# Fitting a minibinder to a Pseudomonas DUF4926 protein

The surface covered by this 81-residue minibinder belongs to a DUF4926 domain-containing protein from Pseudomonas. It is built mostly of strands, with aromatic and aliphatic side chains lying beside charged and polar ones.

The target sequence: MNIFRENDVIRLREEVEASIITGDEIFVPKGTIGTIVLVHGNPDQPSAYEIEFFIPGQNDFALATVDVTCVSKV

The starting binder: SLKELLRLIKEGQLDANEIMDGVKEELKKMGLSEEELREFLRILRRRIFKVYVKAAEEGEPVDNKEMRRVVEEVKKEVKAQ

Folding the sequences together gives this model.
């Protein structure tokens, strides 16, 4: 329903798997906010978003590519 | 202009995407290489995002004064290189 652009701040609708800088994978819970770093596909009809999350307590970022249905407006 | 951008930020009239676009236009005027521009914009995005995270954790509106400070700091860092 909503179409997002690079640098938009969004909220996850569901838990996703993301990668931290060490290469390890972590689960990022539903409701976590993130920022879009890349839009895949047509800007008018994206196929996916690449999203960066900040992981509290670790002062570290995680990255995931998610389906467009996995995000909502903050 | 930078002065107008900072005013709009302080007044809370720009979302994260609009702040990034405005700063990108100002940084382009400063003769950065494409690599330098990309790096400073990545830094800015992360700092803007942390302001949003803090607001969400506190259950408060985004702190527009902090957002303005973030943009000012990035601009100072560009000028200092």

The binder's second helix brings Asn17 and Met20 to the target stretch from Arg5 to Asn7. Its third helix sets Phe49 among target residues including Ile33, Phe54 and Phe61, while binder Arg45 and Arg46 pair with target Glu52.

All structures and binding effects here are computed, and none is measured. Each round alters the best binder so far, the working design, and is judged against it.

## Lysine in place of Arg46, tyrosine in place of Lys50

What do these third-helix swaps do? Predicted binding is sharply reduced. Arg46 forms a salt bridge with target Glu52, and Lys50 lies against target Phe54 and Phe61. The variant cannot be placed reliably, and neither swap can be singled out.

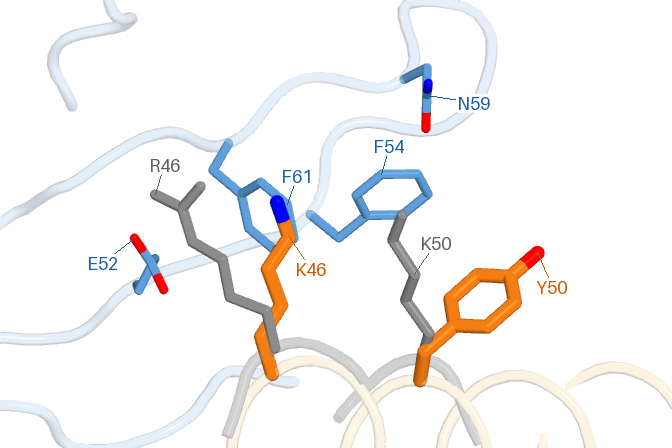
Lys46 and Tyr50 overlaid on the earlier pose, with old side chains gray, new ones orange, and target Glu52, Phe54 and Phe61 blue. Here and below, any dashes link polar atoms that lie close in one sampled model; the text counts only contacts that most of the models share.

## Arginine in place of Val53

How does a long, charged side chain fare here? It is strongly disfavored by the calculation. Val53 has no steady target contact to lose, and the variant's placement is uncertain, so contacts don't explain the result.

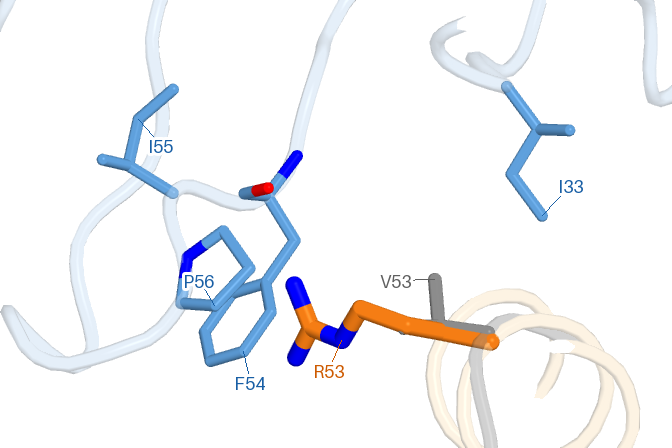
Arg53 overlaid on the earlier pose near target Ile33, Phe54 and Pro56.

## Phenylalanine in place of Asn17, glutamine in place of Tyr52

What if one helix gains a ring and another loses one? The pair underperforms badly in silico. It removes Asn17's hydrogen bonds to target Arg5 and the Glu6 backbone, along with Tyr52's contact with target Val9. No dependable binding geometry emerges.

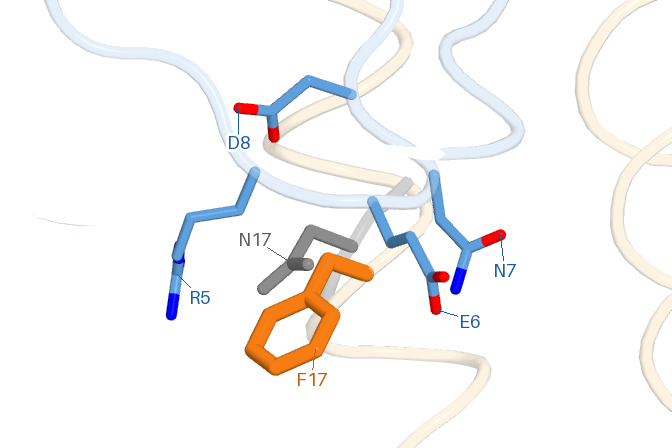
Phe17 overlaid on the earlier pose beside target Arg5 through Asp8.

## Isoleucine in place of Tyr52

Does a branched hydrocarbon suit this position? The swap is predicted to diminish binding greatly. The model no longer settles on an arrangement, perhaps because the shorter isoleucine cannot meet target Val9 as tyrosine does.

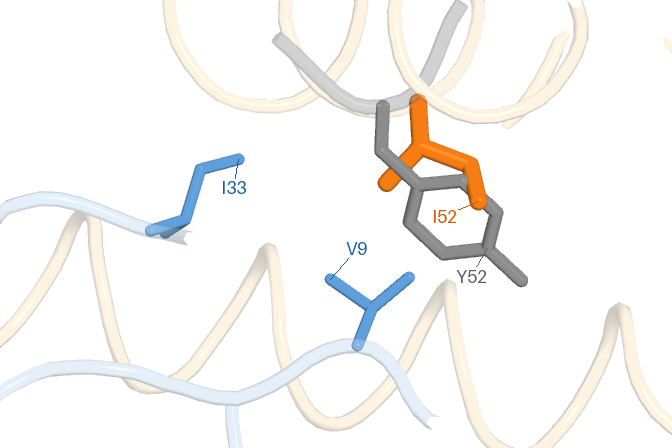
Ile52 overlaid on the earlier pose near target Val9 and Ile33.

## Aspartate in place of Arg46, tryptophan in place of Phe49

What follows from a reversed charge and a bigger ring? The combination is computed to be highly unfavorable. Without a trustworthy pose the reasons are guesses: aspartate may repel target Glu52, Arg46's partner, and tryptophan may crowd Phe49's site against target Gly34.

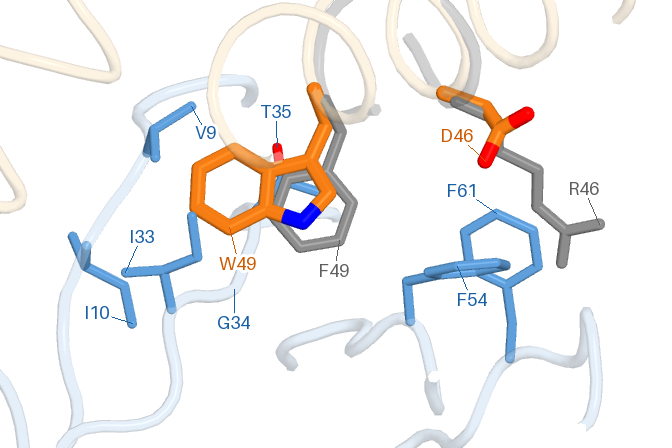
Asp46 and Trp49 overlaid on the earlier pose near target Gly34, Phe54 and Phe61.

## Arginine in place of Asn17

How does a positive charge do on the second helix? Predicted binding is greatly improved, and Arg17 joins the working design. Asparagine's hydrogen bonds give way to a salt bridge with target Asp8 and packing along target Arg5, Asn7 and Asp8. Binder Val53 also gains contact with target Phe54. These gains plausibly outweigh the like charge of nearby target Arg5.

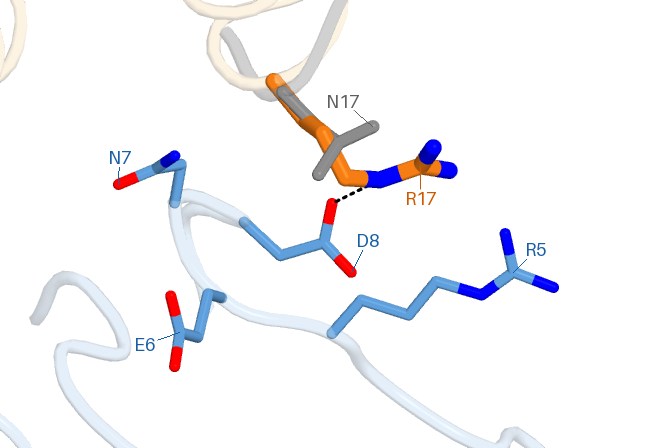
Arginine in place of Asn17, beside target Arg5, Asn7 and Asp8.

## Asparagine in place of Arg45, arginine in place of Lys50

What if arginine leaves one position and appears at another? The calculation strongly disfavors it. The binder adopts a different pose: position 45 leaves target Thr35 and Val37 for Ile21, while position 50 leaves target Phe54 and Phe61 to bond with Glu6 and the Val37 backbone. New polar contacts alone do not guarantee a better interface.

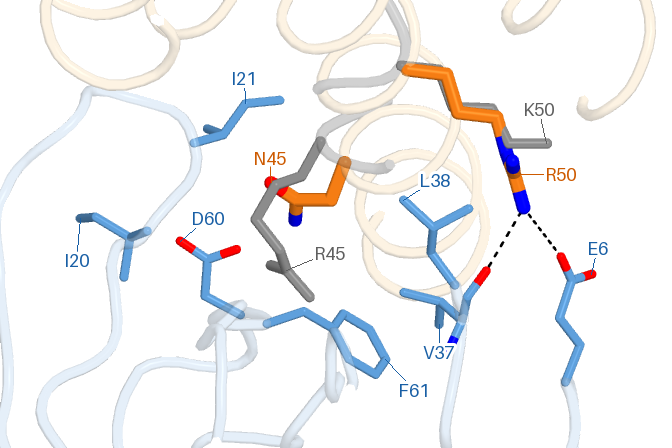
Asn45 and Arg50 near target Glu6, Ile21 and Val37, with the old binder overlaid on the new pose.

## Lysine in place of Ala16, glutamine in place of Lys50

And if lysine changes helices? Predicted binding falls steeply. Where Ala16 only grazes the target, Lys16 hydrogen-bonds to target Asn7 and Thr35. But Gln50 keeps only target Phe61, and packing is lost between binder Arg17, Arg45 and Phe49 and target Asp8, Thr35 and Phe54, respectively. The new bonds may come at the expense of the wider fit.

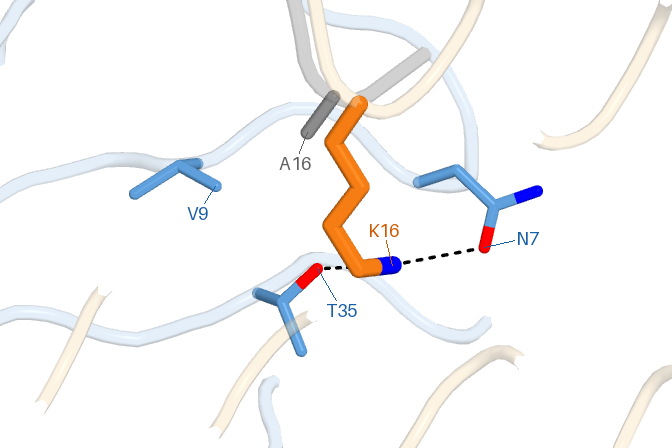
Lysine in place of Ala16, beside target Asn7, Val9 and Thr35.

## Tyrosine in place of Phe49

What is an added hydroxyl worth? It is computed to be very unfavorable. Tyr49 hydrogen-bonds to the backbone of target Ile33 and Phe54, but binder Lys50 and Val53 lose their contacts with the target's aromatic rings. Accommodating the hydroxyl may shift the helix.

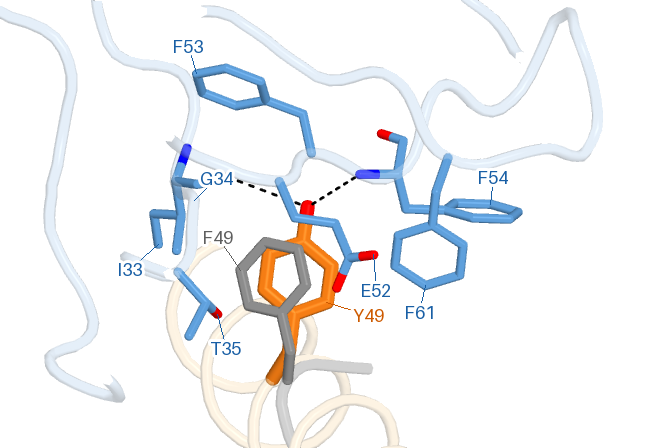
Tyrosine in place of Phe49, among target Ile33, Phe54 and Phe61.

## Phenylalanine in place of Tyr52

What about removing a hydroxyl elsewhere? This variant underperforms by a wide margin in silico and has no reliable placement. The hydroxyl seems to matter, although Tyr52's contact with target Val9 doesn't explain why.

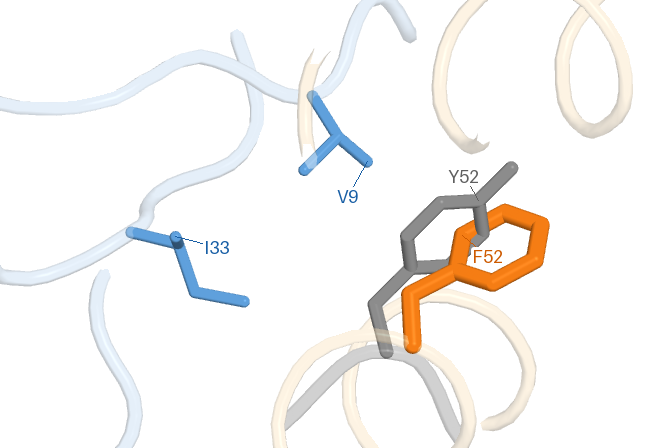
Phe52 overlaid on the earlier pose near target Val9 and Ile33.

## Leucine in place of Arg45, tryptophan in place of Phe49

Does a more hydrophobic third helix help? The swaps are predicted to diminish binding severely, leaving the pose unresolved. Losing Arg45's reach across target Thr35 and Val37 could be responsible, as could the extra bulk at position 49.

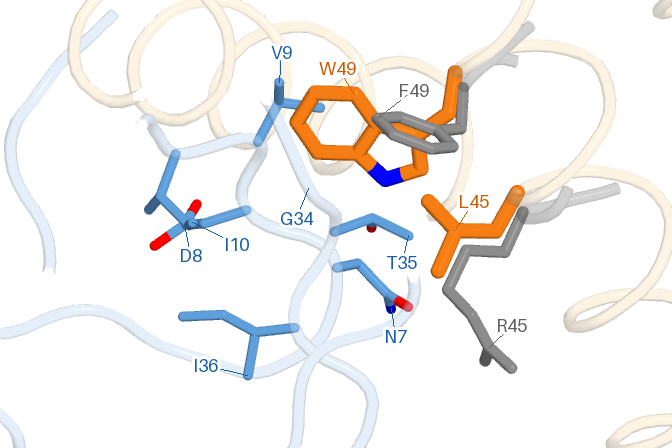
Leu45 and Trp49 overlaid on the earlier pose near target Val9, Gly34 and Thr35.

## Leucine in place of Arg17, histidine in place of Tyr52

How do two smaller side chains fare? They are heavily disfavored by the calculation. Leucine cannot keep the salt bridge to target Asp8, and histidine changes the ring facing target Val9. No credible complex shows which matters more.

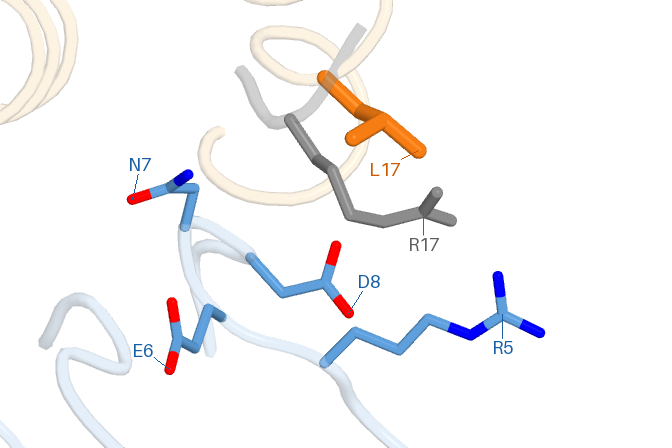
Leu17 overlaid on the earlier pose beside target Arg5 through Asp8.

## Methionine in place of Arg17, isoleucine in place of Glu57

What happens when two charges turn nonpolar? Predicted binding is much reduced, and the binder's position becomes uncertain. Glu57 merely brushes target Pro56, so Arg17's lost pairing with target Asp8 is the likelier cause, though it isn't tested alone.

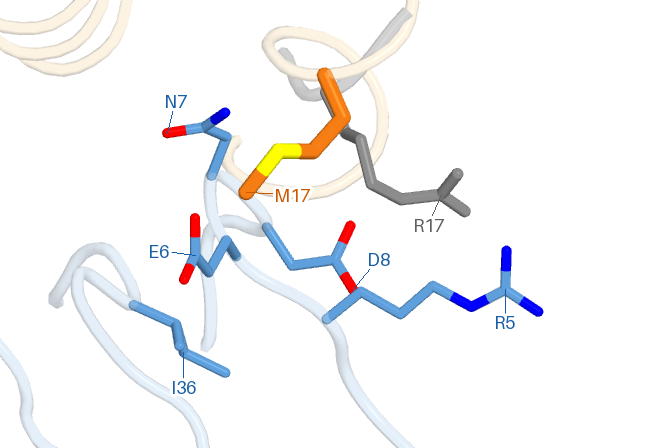
Met17 overlaid on the earlier pose near target Arg5, Asp8 and Ile36.

## Glutamine in place of Glu36, leucine in place of Phe49

What comes of dropping a charge and a ring? The pair outperforms the working design in silico, and both swaps are carried forward. Leu49 keeps target Ile33, Gly34, Phe53, Phe54 and Phe61 while releasing Val9 and Thr35. Binder Ala16 now rests against target Val9, and binder Glu57 against target Pro56. The smaller leucine may let the helices sit closer. Position 36 has no steady target contact before or after, but its contribution can't be excluded.

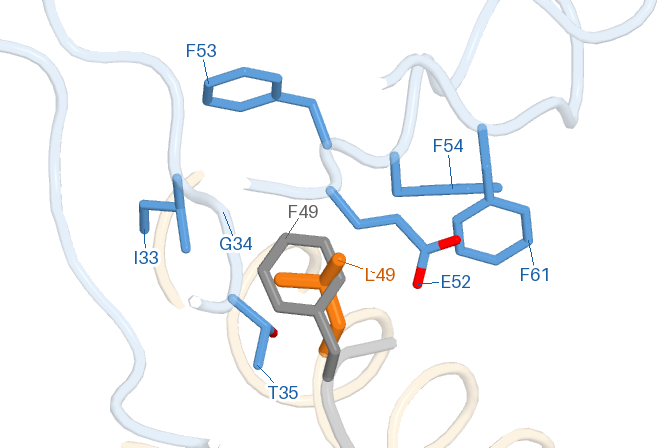
Leucine in place of Phe49, among target Ile33, Phe53, Phe54 and Phe61.

## Glutamate in place of Val53

Does a negative charge suit this spot? Predicted binding is reduced. Glu53 touches target Phe54 and Pro56 but gives up valine's contact with target Ile33, and binder Glu57 loses its hold on that proline. A carboxylate is probably a poor match for such nonpolar neighbors.

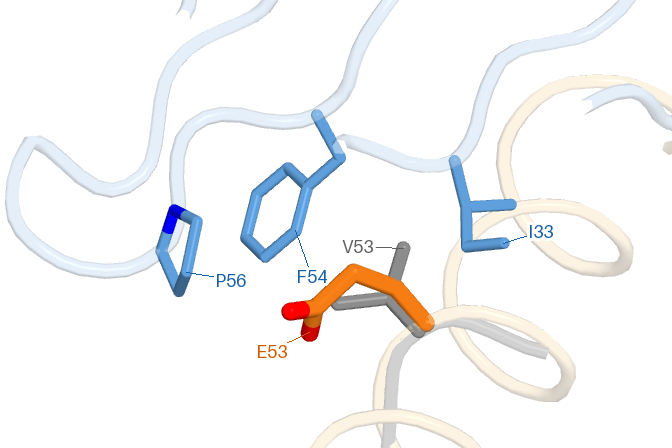
Glutamate in place of Val53, beside target Ile33, Phe54 and Pro56.

## Leucine in place of Ala16, tyrosine in place of Arg45

How does hydrophobic bulk on both helices do? It is computed to be strongly unfavorable, with no convincing docked arrangement. Leucine may be too large beside target Val9, and tyrosine cannot reproduce Arg45's salt bridge to target Glu52.

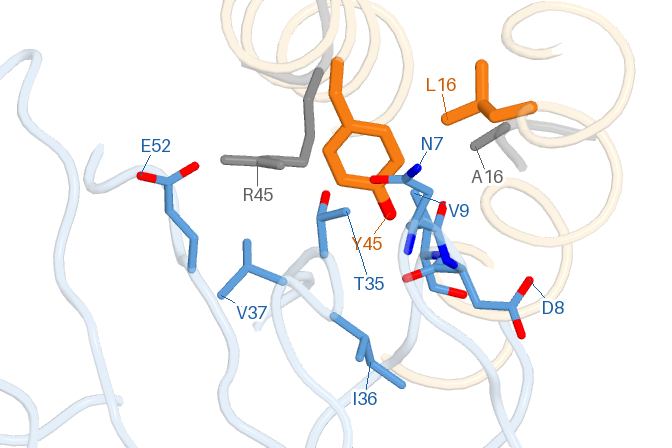
Leu16 and Tyr45 overlaid on the earlier pose near target Val9, Val37 and Glu52.

## Phenylalanine in place of Tyr52, tryptophan in place of Glu57

Does Phe52 behave differently with a partner swap? Predicted binding again drops sharply. The original residues touch target Val9 and Pro56, while their replacements cannot be located with confidence. Phe52 is already disfavored alone, so tryptophan's own effect stays unknown.

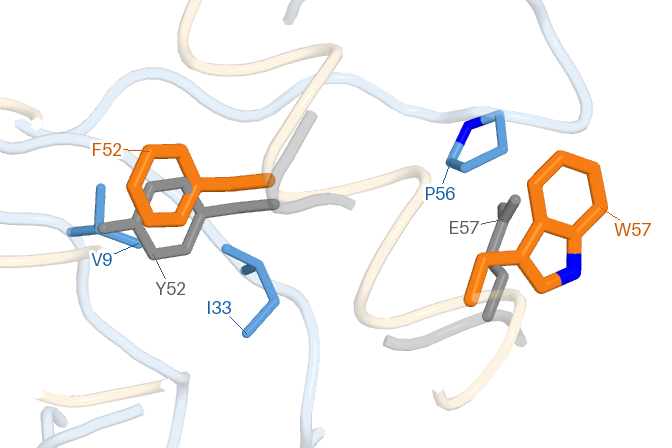
Phe52 and Trp57 with target Val9, Ile33 and Pro56.

## Glutamine in place of Met20, isoleucine in place of Leu49

What do swaps of similar size achieve? These are predicted to diminish binding greatly. Gln20 stays against target Asn7 and adds a hydrogen bond to its backbone, while Ile49 loses target Phe53. Isoleucine's branching near the backbone may fit poorly, or glutamine may be costly to strip of water.

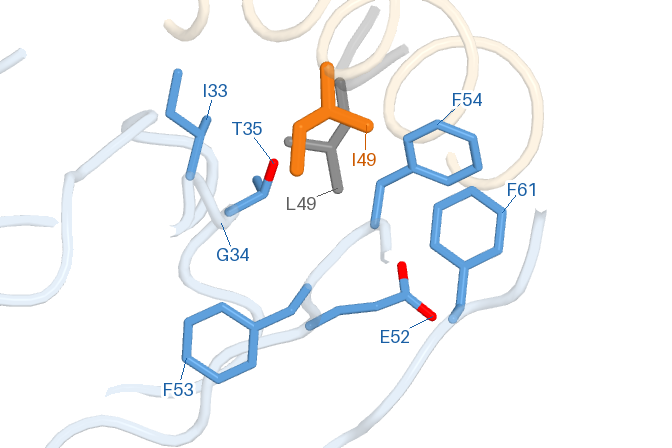
Isoleucine in place of Leu49, among target Ile33, Phe53, Phe54 and Phe61.

## Threonine in place of Arg17, leucine in place of Lys50

What if two positive charges go? The variant underperforms in silico. Thr17 trades the salt bridge for hydrogen bonds to target Asp8 and the Glu6 backbone, and Leu50 keeps lysine's aromatic partners. However, binder Ala16, Leu49 and Glu57 lose target Val9, Phe54 and Pro56, respectively, suggesting a looser fit.

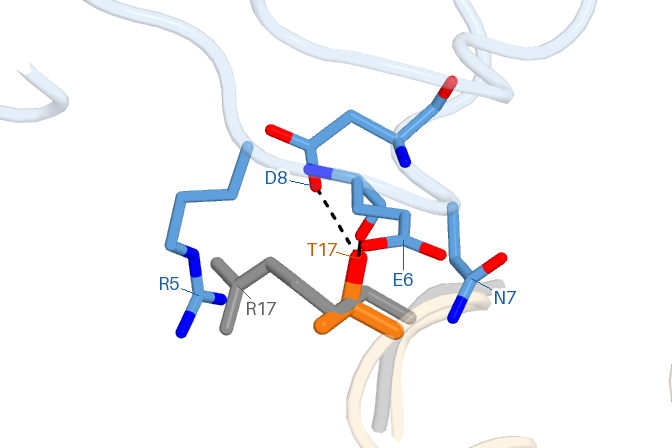
Threonine in place of Arg17, beside target Arg5, Glu6 and Asp8.

## What this target wants from a binder

The best design overall carries Arg17, Gln36 and Leu49. Its predicted binding is greatly improved over the start, and its interface is modelled with confidence.

Its sequence: SLKELLRLIKEGQLDAREIMDGVKEELKKMGLSEEQLREFLRILRRRILKVYVKAAEEGEPVDNKEMRRVVEEVKKEVKAQ

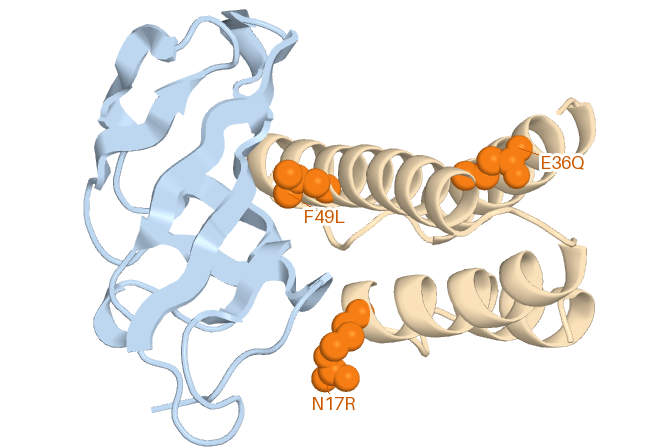
The final complex, with the target pale blue, the binder pale orange and side chains that differ from the start as orange spheres.

On the binder's second helix, the predictions favor arginine at position 17, long enough to lie along target Arg5 and Asn7 and pair with Asp8. It is the only swap that improves predicted binding when tried alone. Nearby, the best design keeps a small Ala16 against target Val9 and Met20 against target Asn7.

On the third helix, they favor a moderately sized hydrophobic residue at position 49, facing target Ile33, Phe53, Phe54 and Phe61. Leucine, introduced together with Gln36, does best. They also favor tyrosine at 52 and valine at 53. Binder Arg45 and Arg46 pair with target Glu52, and binder Lys50 covers the target's rings, though these positions change only in paired swaps.

The calculations argue against a charge at 53, tyrosine or probably tryptophan at 49, and even a conservative replacement of Tyr52. They also disfavor variants that gain hydrogen bonds while giving up packing on the target's aromatic patch.